# Substitutions in a minibinder against a Streptomyces recombinase-type protein

The target was a resolvase/invertase-type recombinase catalytic domain-containing protein from Streptomyces.

Target sequence: MTRTSTPAVLYICASRSQDVPGVAHERAVQEGRDFAVKNGLRIVAEIVDRYGEPVPQRRAGWLRVREMAEQGEAEVVITRWPNALSPVSEFRHPELDHLGRHGAQLFFSWAPLSAMAGGGGAR

Starting binder sequence: MKYEELLEEFAERWKAKGGTEEDKYEVFYEIVDKHPDLDEDDIDELFDLAKEFVREYRKERKEAQ

Predicted structure:
């Protein structure tokens, strides 16, 4: 059996438009892929939701991320900004807890992990 | 303009906190978290401006020494 990099999902929720990716979308893709390479992660899915719905469980893409974590298909979830998960911290915390219960962890790729150590990774 | 006020708050708080690279990330995140109306396009643009401010501030400080 070959050793594989840790399976990760790149989750993007950056643009109000589904038709034309904006700069934030393209940077989230590039930074997320770079983050994965730097940290030994293998991106098994890139999932995109339109920005606007603050409740993550009302977004089809995020529900798929939850399912992948529940099934052990992803051990890491990468987003660029906390707002991709939700602009409201109270809506972020339950999702972070859910991922953790299924052995998955969320990282924000906009900042180095060392800068996040004092405040915790995902907030 | 809407970014001007946020950038001024960033600059003030970043310098007051100590002006380190780590402070850049902490202060920026705190500002974004207070403004749930910002989307990622807004945040991305604001962060580019914050990074430029930090770069110029460090350049001027370095030259003053």
């Amino acid at each position: 059996m070959t050793r594989t990099s840790t399976p990760a999902v790149l989750y993007i929720c950056a643009s109000r438009s589904q038709d034309v990716p904006g700069v934030a979308h393209e940077r989230a893709v590039q930074e997320g892929r770079d983050f994965a390479v730097k940290n030994g992660l293998r991106i098994v899915a890139e999932i995109v939701d339109r920005y606007g719905e603050p409740v993550p469980q009302r977004r089809a893409g995020w529900l798929r991320v939850r399912e992948m974590a529940e099934q052990g298909e992803a051990e890491v979830v990468i987003t660029r900004w906390p707002n991709a998960l939700s602009p409201v911290s109270e809506f972020r915390h339950p999702e972070l807890d859910h991922l953790g219960r299924h052995g998955a962890q969320l990282f924000f790729s906009w900042a180095p992990l060392s800068a996040m150590a004092g405040g915790g990774g995902a907030r | 303009m809407k970014y001007e006020e946020l950038l001024e708050e960033f600059a003030e708080r970043w310098k007051a906190k100590g002006g380190t690279e780590e402070d850049k990330y902490e202060v920026f995140y705190e500002i974004v978290d207070k403004h749930p109306d910002l989307d990622e396009d807004d945040i991305d643009e604001l962060f580019d401006l914050a990074k430029e401010f930090v770069r110029e501030y460090r350049k001027e400080r370095k030259e003053a020494q």

All structures and outcomes described here were computed predictions, and no binding was measured.

## 1. Leu38Val

Leu38, in a binder loop, only grazed target Tyr51 and Asn83. Once Leu38Val was made, the predicted interaction was undermined, and the starting design remained the incumbent. The mutant could not be placed reliably on the target. Such faint contacts hardly explained the loss, though β-branched valine may have suited the loop poorly.

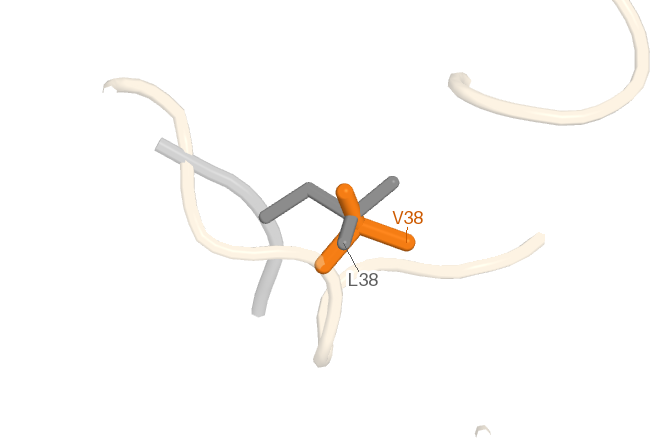
Leu38Val laid onto the earlier pose, with the old side chain gray and the new one orange; target residues, blue in close-ups, are too distant to appear here. The close-ups each come from a single predicted structure, whose polar contacts are dashed; the description keeps to bonds found in a majority of the models.

## 2. Phe28Met/Asp44Trp/Phe47Glu

Binder Phe28 (helix 2) and Phe47 (helix 3) both lay against target Trp81 and Trp110, while binder Asp44 (helix 3) formed salt bridges with target Arg27 and Arg80. The effect of Phe28Met/Asp44Trp/Phe47Glu on binding was a probable impairment. No dependable complex emerged. Losing aromatic packing and charge pairing together was a plausible cause, but no single substitution could be blamed.

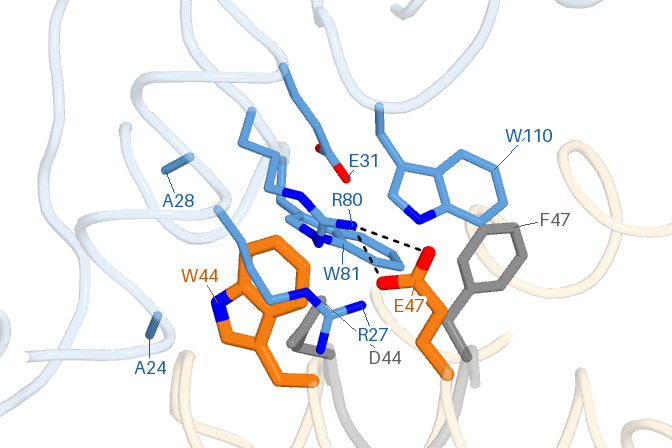
Asp44Trp and Phe47Glu, with target residues including Arg27, Arg80, Trp81 and Trp110.

## 3. Glu40Phe

Glu40, in binder helix 3, touched target Ala14 and Trp81 and hydrogen-bonded to the backbone of target Ala84. The Glu40Phe mutant's predicted affinity was roughly maintained, and the incumbent stayed. The ring contacted target Ala14, Tyr51, Trp81, Asn83 and Ala84, so wider packing may have offset the lost hydrogen bond.

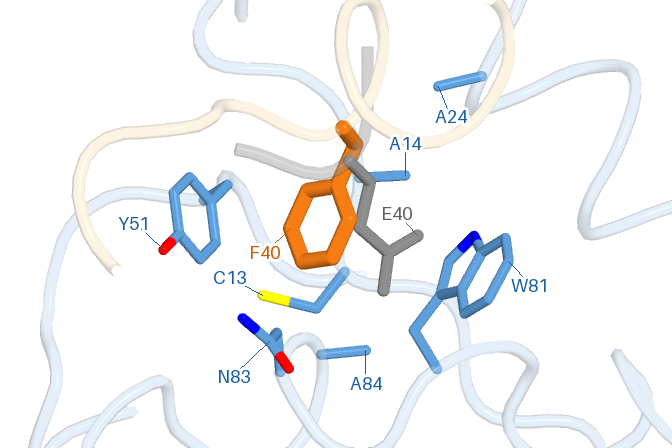
Glu40Phe, with target residues including Ala14, Tyr51, Trp81 and Ala84.

## 4. Phe28Leu/Val32Tyr/Glu40Val

The binder was changed by Phe28Leu/Val32Tyr/Glu40Val. Its Phe28 had met target Trp81 and Trp110, its Val32 (helix 2) had brushed target Asn83, and its Glu40 had engaged target Ala14, Trp81 and Ala84. What followed for modelled binding was impairment. The mutant's position was uncertain, leaving the cause open, although removing the ring at 28 may have contributed.

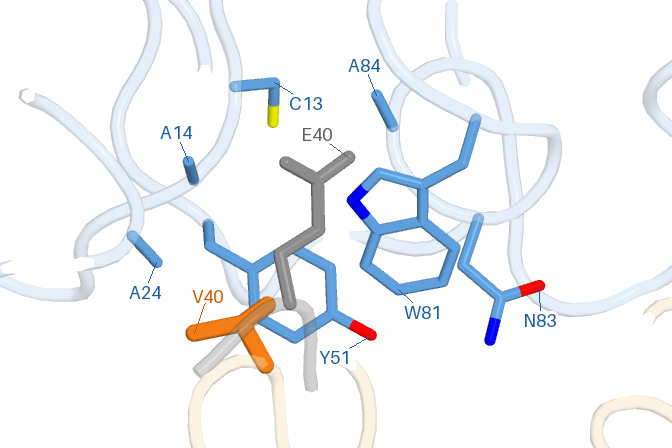
Glu40Val, with target residues including Ala14, Trp81 and Ala84.

## 5. Asp39Asn

Asp39, in the binder loop, rested against target Tyr51. In the Asp39Asn mutant, predicted recognition of the target was intact but no better, so the substitution was not kept. Asn39 touched target Arg16 instead, and binder Glu40 gained contact with target Tyr51 and a hydrogen bond to target Trp81. Binder Phe28 and Tyr29 lost target Trp81 and Arg123, respectively. These shifts apparently cancelled out.

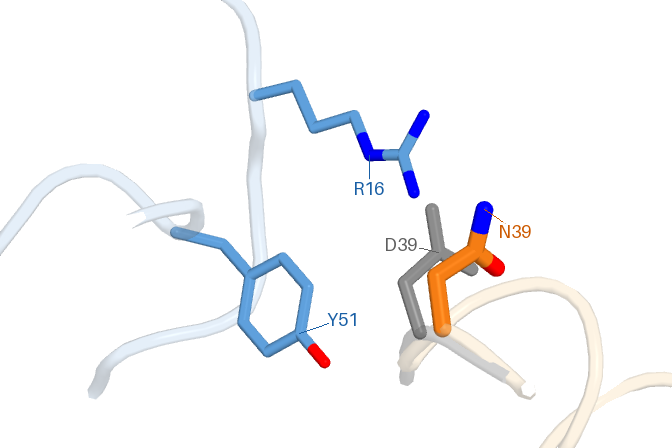
Asp39Asn, with target Arg16 and Tyr51.

## 6. Phe47Val

Binder Phe47 lay against target Trp81 and Trp110. When Phe47Val was introduced, the computed verdict for binding was impairment. No trustworthy arrangement was found. Valine was probably too short to replace a phenyl ring that reached both indoles.

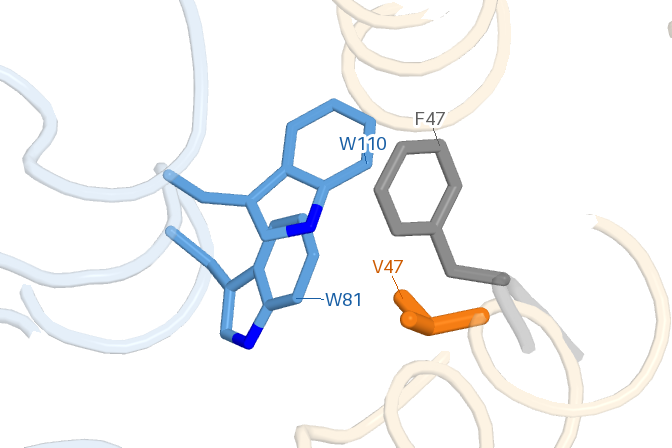
Phe47Val, with target Trp81 and Trp110.

## 7. Glu40Asp

Binder Glu40 reached the backbone of target Ala84 while touching target Ala14 and Trp81. Once Glu40Asp was made, the predicted interaction was strengthened, and this mutant became the incumbent.

Asp40 kept the Ala14 and Trp81 contacts and moved its hydrogen bond to Trp81. Binder Tyr29 left target Arg123, met target Trp81 and hydrogen-bonded to target Asn83, while binder Phe28 lost its Trp81 contact. The shorter acid may have allowed a better overall fit. Its new bond was unlikely to be the whole reason, since a similar one had appeared in mutant 5 without a net gain.

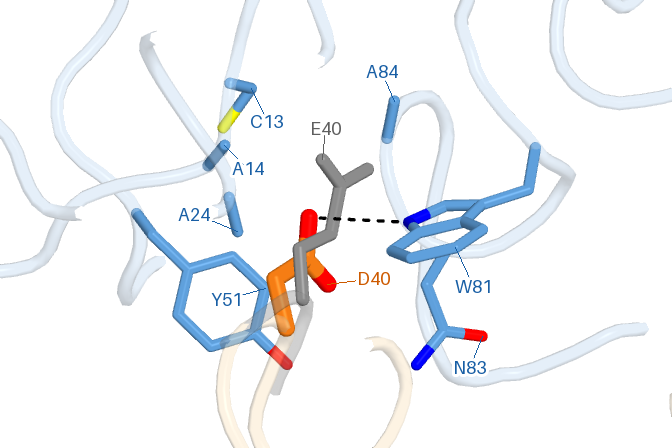
Glu40Asp, with target residues including Ala14, Trp81, Asn83 and Ala84.

## 8. Tyr25Ile

Tyr25, in binder helix 2, covered target Trp110, Ala111, Pro112 and Ala115. The predicted effect of Tyr25Ile on binding was a large impairment. The mutant had no well-defined placement. Isoleucine presumably could not span this nonpolar patch as the broad, flat ring had.

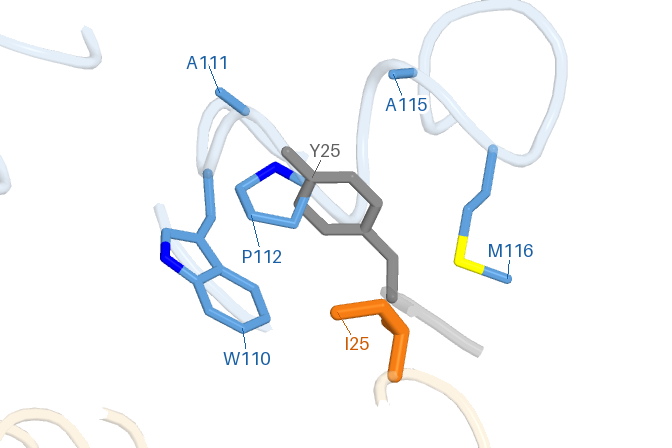
Tyr25Ile, with target Trp110, Ala111, Pro112, Ala115 and Met116.

## 9. Ile43Leu

Ile43, in binder helix 3, contacted target Trp81 and Asn83. The Ile43Leu mutant's predicted affinity increased, and the substitution joined Glu40Asp in the incumbent.

Leu43 touched only target Trp81. Binder Phe28 regained that same tryptophan, binder Val32 reached target Pro82, and binder Tyr29 traded target Trp81 and Asn83 for Phe108. Moving the side-chain branch away from the backbone may have steadied helix 3 and let its neighbours settle around the indole.

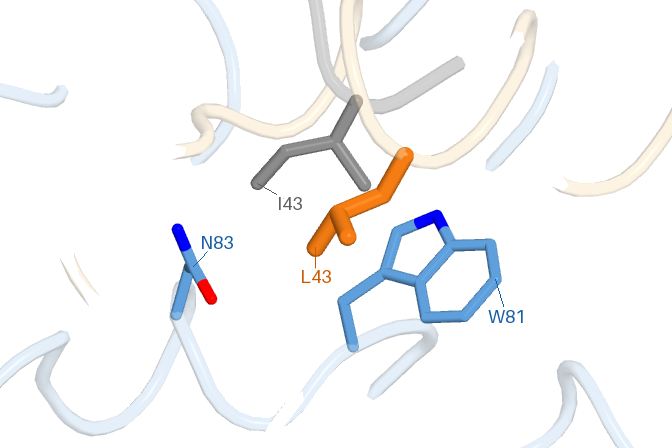
Ile43Leu, with target Trp81 and Asn83.

## 10. Glu26Leu/Val32Ala/Asp39Leu

The binder was changed by Glu26Leu/Val32Ala/Asp39Leu. Its Glu26 (helix 2) had no lasting target partner, its Val32 touched target Pro82, and its Asp39 now formed a salt bridge with target Arg16. What followed was weaker predicted binding.

Leu26 only skimmed target Ala115 and Met116, Ala32 made no consistent contact, and Leu39 leaned on target Tyr51. The added nonpolar surface seemingly failed to repay the lost packing and salt bridge, though the substitutions were not separated.

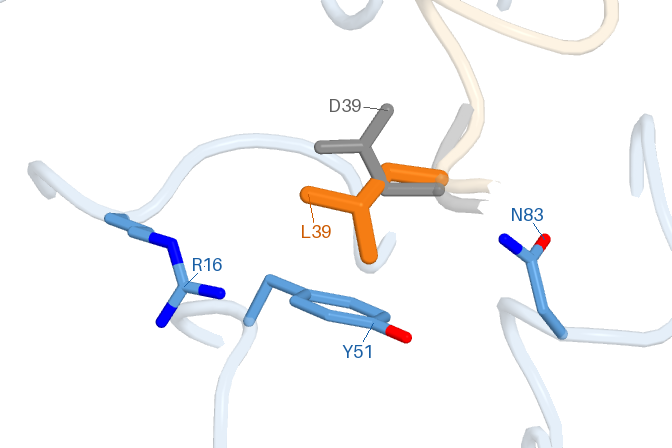
Asp39Leu, with target Arg16, Tyr51 and Asn83.

## 11. Phe28Tyr

Binder Phe28 sat against target Trp81 and Trp110. In the Phe28Tyr mutant, predicted recognition was far poorer. The complex could not be modelled with confidence. Tyrosine differs only by a hydroxyl, which suggested that the site lacked either room or a hydrogen-bond partner for it.

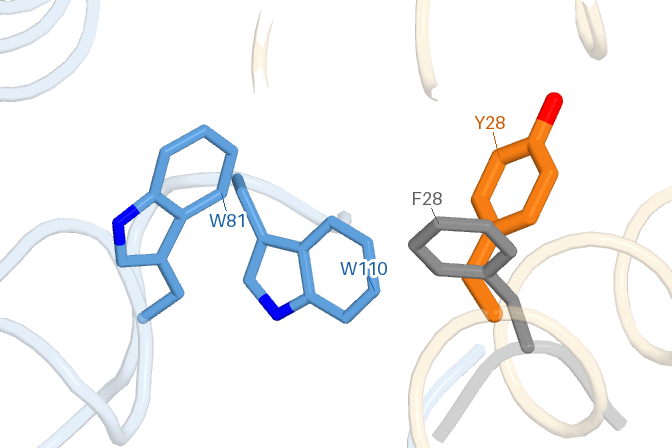
Phe28Tyr, with target Trp81 and Trp110.

## 12. Asp33Glu/Leu38His/Asp40Ser

Binder Asp33 (helix 2) paired with target Arg92, the backbone of binder Leu38 hydrogen-bonded to target Asn83, and binder Asp40 touched target Ala14 and Trp81. When Asp33Glu/Leu38His/Asp40Ser was introduced, the computed verdict was severe impairment.

Glu33 and His38 preserved the salt bridge and backbone bond. Ser40 kept target Ala14 and bonded to target Asn83 but lost Trp81. Binder Asp39 gained target Tyr51, while binder Tyr29 and Val32 lost target Phe108 and Pro82, respectively. Looser packing may have contributed, but the contacts did not fully explain so large a drop.

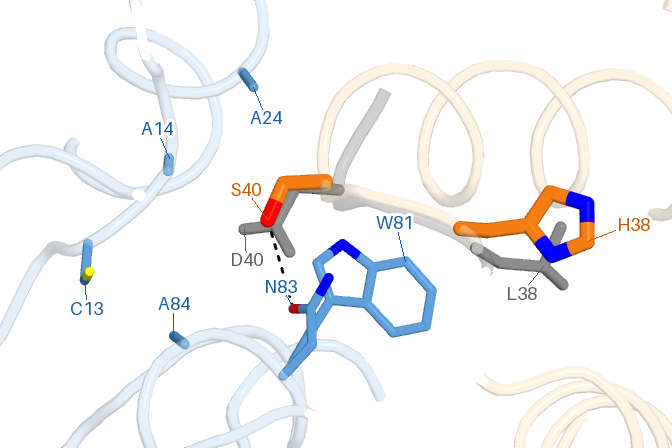
Asp40Ser and Leu38His, with target residues including Ala14, Trp81 and Asn83.

## 13. Tyr29Ala

Tyr29, in binder helix 2, lay against target Phe108 and Trp110. Once Tyr29Ala was made, the modelled interaction was strengthened, and the substitution was carried forward.

Ala29 still touched target Trp110. Binder Asp40 gained a hydrogen bond to target Asn83 and left target Ala14, and binder Asp33 lost its salt bridge to target Arg92. The tyrosine had switched partners repeatedly, so it may have fitted poorly and kept helix 2 from seating well.

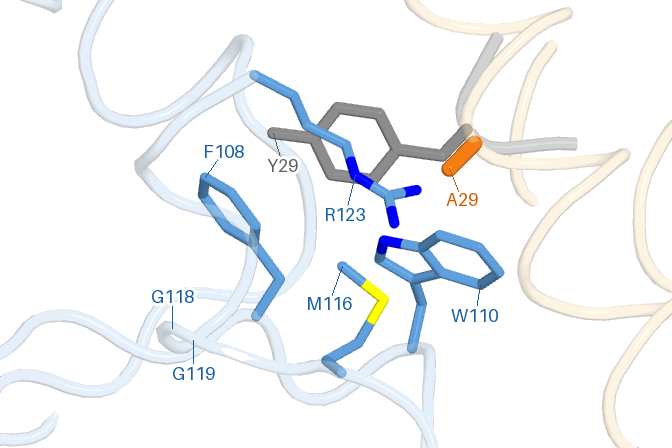
Tyr29Ala, with target residues including Phe108, Trp110 and Arg123.

## 14. Val32Leu/Asp41Glu/Glu56Lys

Binder Val32 contacted target Trp81 and Pro82. In binder helix 3, Asp41 hydrogen-bonded to the backbone of target Ala24, and Glu56 had no regular target contact. The effect of Val32Leu/Asp41Glu/Glu56Lys on predicted binding was an improvement, and all three entered the incumbent.

Leu32 added target Trp110 to the valine's partners. Glu41 merely brushed target Val23 and Ala24, and Lys56 remained unengaged. Fuller nonpolar packing was a plausible explanation, but none of the three was tested alone.

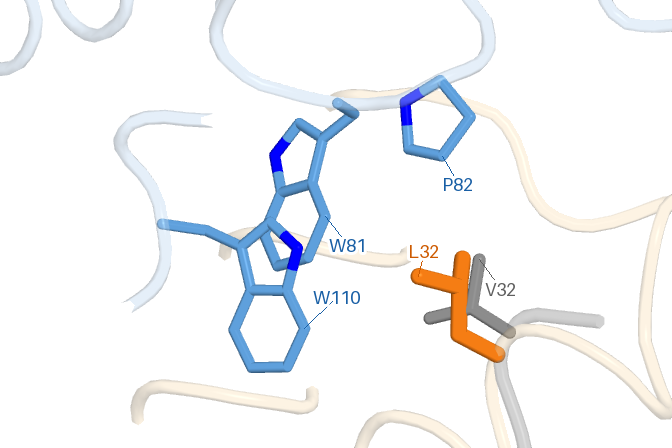
Val32Leu, with target Trp81, Pro82 and Trp110.

## 15. Asp44Trp/Phe47Ile/Asp48Tyr

Binder Asp44 touched target Arg27, paired with target Arg80 and hydrogen-bonded to target Trp81. Further along binder helix 3, Phe47 met target Trp81 and Trp110, and Asp48 paired with target Arg27. The Asp44Trp/Phe47Ile/Asp48Tyr mutant's predicted affinity decreased sharply. No clear binding mode remained, probably because bulky neutral rings had replaced the acids facing the arginines while the ring at 47 was also lost.

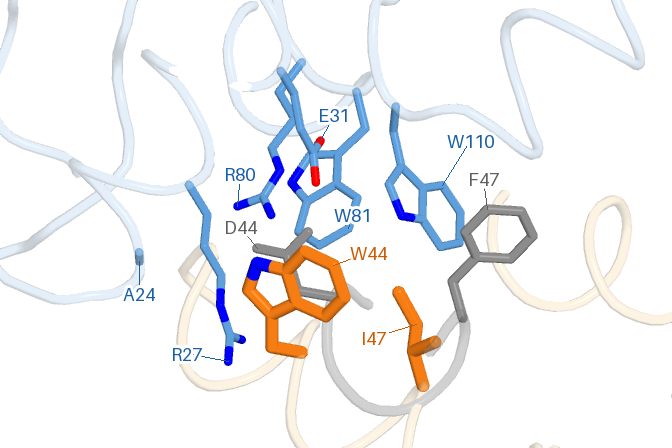
Asp44Trp and Phe47Ile, with target residues including Arg27, Arg80, Trp81 and Trp110.

## 16. Phe28Glu

The binder was changed by Phe28Glu, which replaced a ring adjoining target Trp81 and Trp110. What followed for computed binding was a major impairment.

Glu28 hydrogen-bonded to target Trp110 but lost the packing against both indoles. Elsewhere in the binder, Glu22 reached target Ala115, Asp33 switched from target Arg123 to Arg92, Asp40 moved its hydrogen bond from target Asn83 to Trp81, and Asp44 lost its own to that tryptophan. The new bonds probably could not offset the cost of putting a charge in an aromatic cluster.

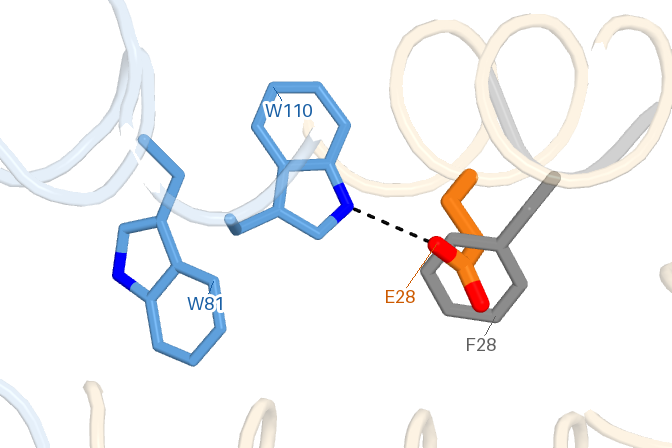
Phe28Glu, with target Trp81 and Trp110.

## 17. Leu43Pro

Binder Leu43 rested on target Trp81. In the Leu43Pro mutant, modelled recognition was much poorer. The binder found no convincing position on the target. Proline lacks the backbone NH needed for helical hydrogen bonding, so it likely distorted helix 3 as well as removing the leucine's contact.

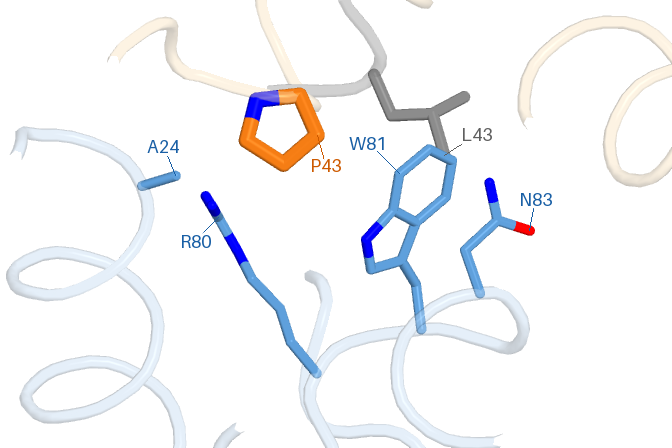
Leu43Pro, with target Ala24, Arg80, Trp81 and Asn83.

## 18. Leu43Ile

Leu43Ile restored the binder's original residue at a position touching target Trp81. When it was introduced, the predicted verdict for binding was strong impairment, and leucine was retained.

Ile43 contacted target Trp81 and Asn83. Binder Asp40 shifted from target Trp81 to Ala14, and binder Leu38 lost its backbone bond to target Asn83. Binder Asp33 swapped target Arg123 for Arg92, and binder Asp44 gained a salt bridge to target Arg27. Together with mutant 9, this suggested that β-branching here disturbed the surrounding fit, even though isoleucine itself reached more of the target.

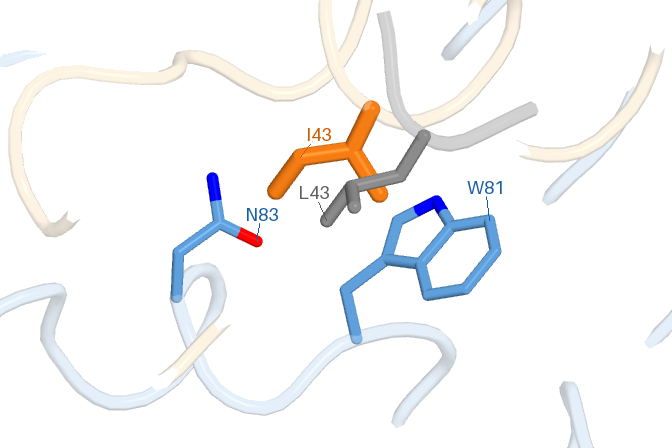
Leu43Ile, with target Trp81 and Asn83.

## The final design and what the predictions favored

The best design was mutant 14, carrying Tyr29Ala/Val32Leu/Glu40Asp/Asp41Glu/Ile43Leu/Glu56Lys. It was predicted to bind far better than the start, with a confidently modelled interface.

Final binder sequence: MKYEELLEEFAERWKAKGGTEEDKYEVFAEILDKHPDLDDEDLDELFDLAKEFVRKYRKERKEAQ

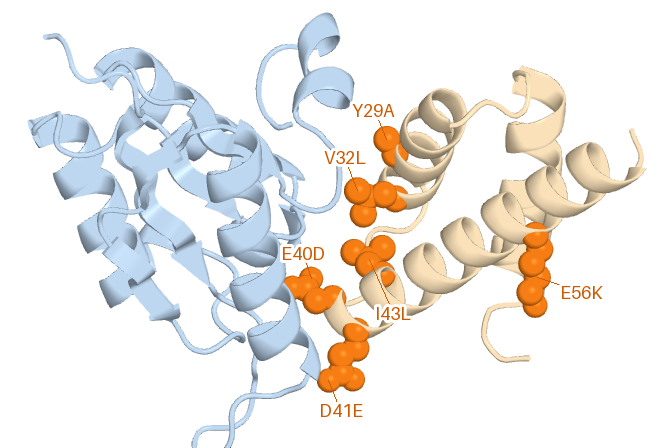
The final complex, with the target pale blue, the binder pale orange and the side chains that differ from the start as orange spheres.

The predictions favored a nonpolar cluster around target Trp81 and Trp110, built from binder Phe28, Leu32, Leu43 and Phe47. Beside it, they favored a broad ring at binder position 25, covering target Trp110, Ala111, Pro112 and Ala115, and a small alanine over tyrosine at 29.

Acidic binder residues lined the rim. Asp44 paired with target Arg80, Asp48 with target Arg27 and Asp33 with target Arg123, although none of these acids was changed alone. Aspartate was the preferred residue at binder position 40, where it joined the Leu38 backbone in hydrogen-bonding to target Asn83.

The predictions argued against replacing the binder's rings at 25 or 47 with smaller branched side chains, adding a hydroxyl or negative charge at 28, using valine at 38, or placing isoleucine or proline at 43.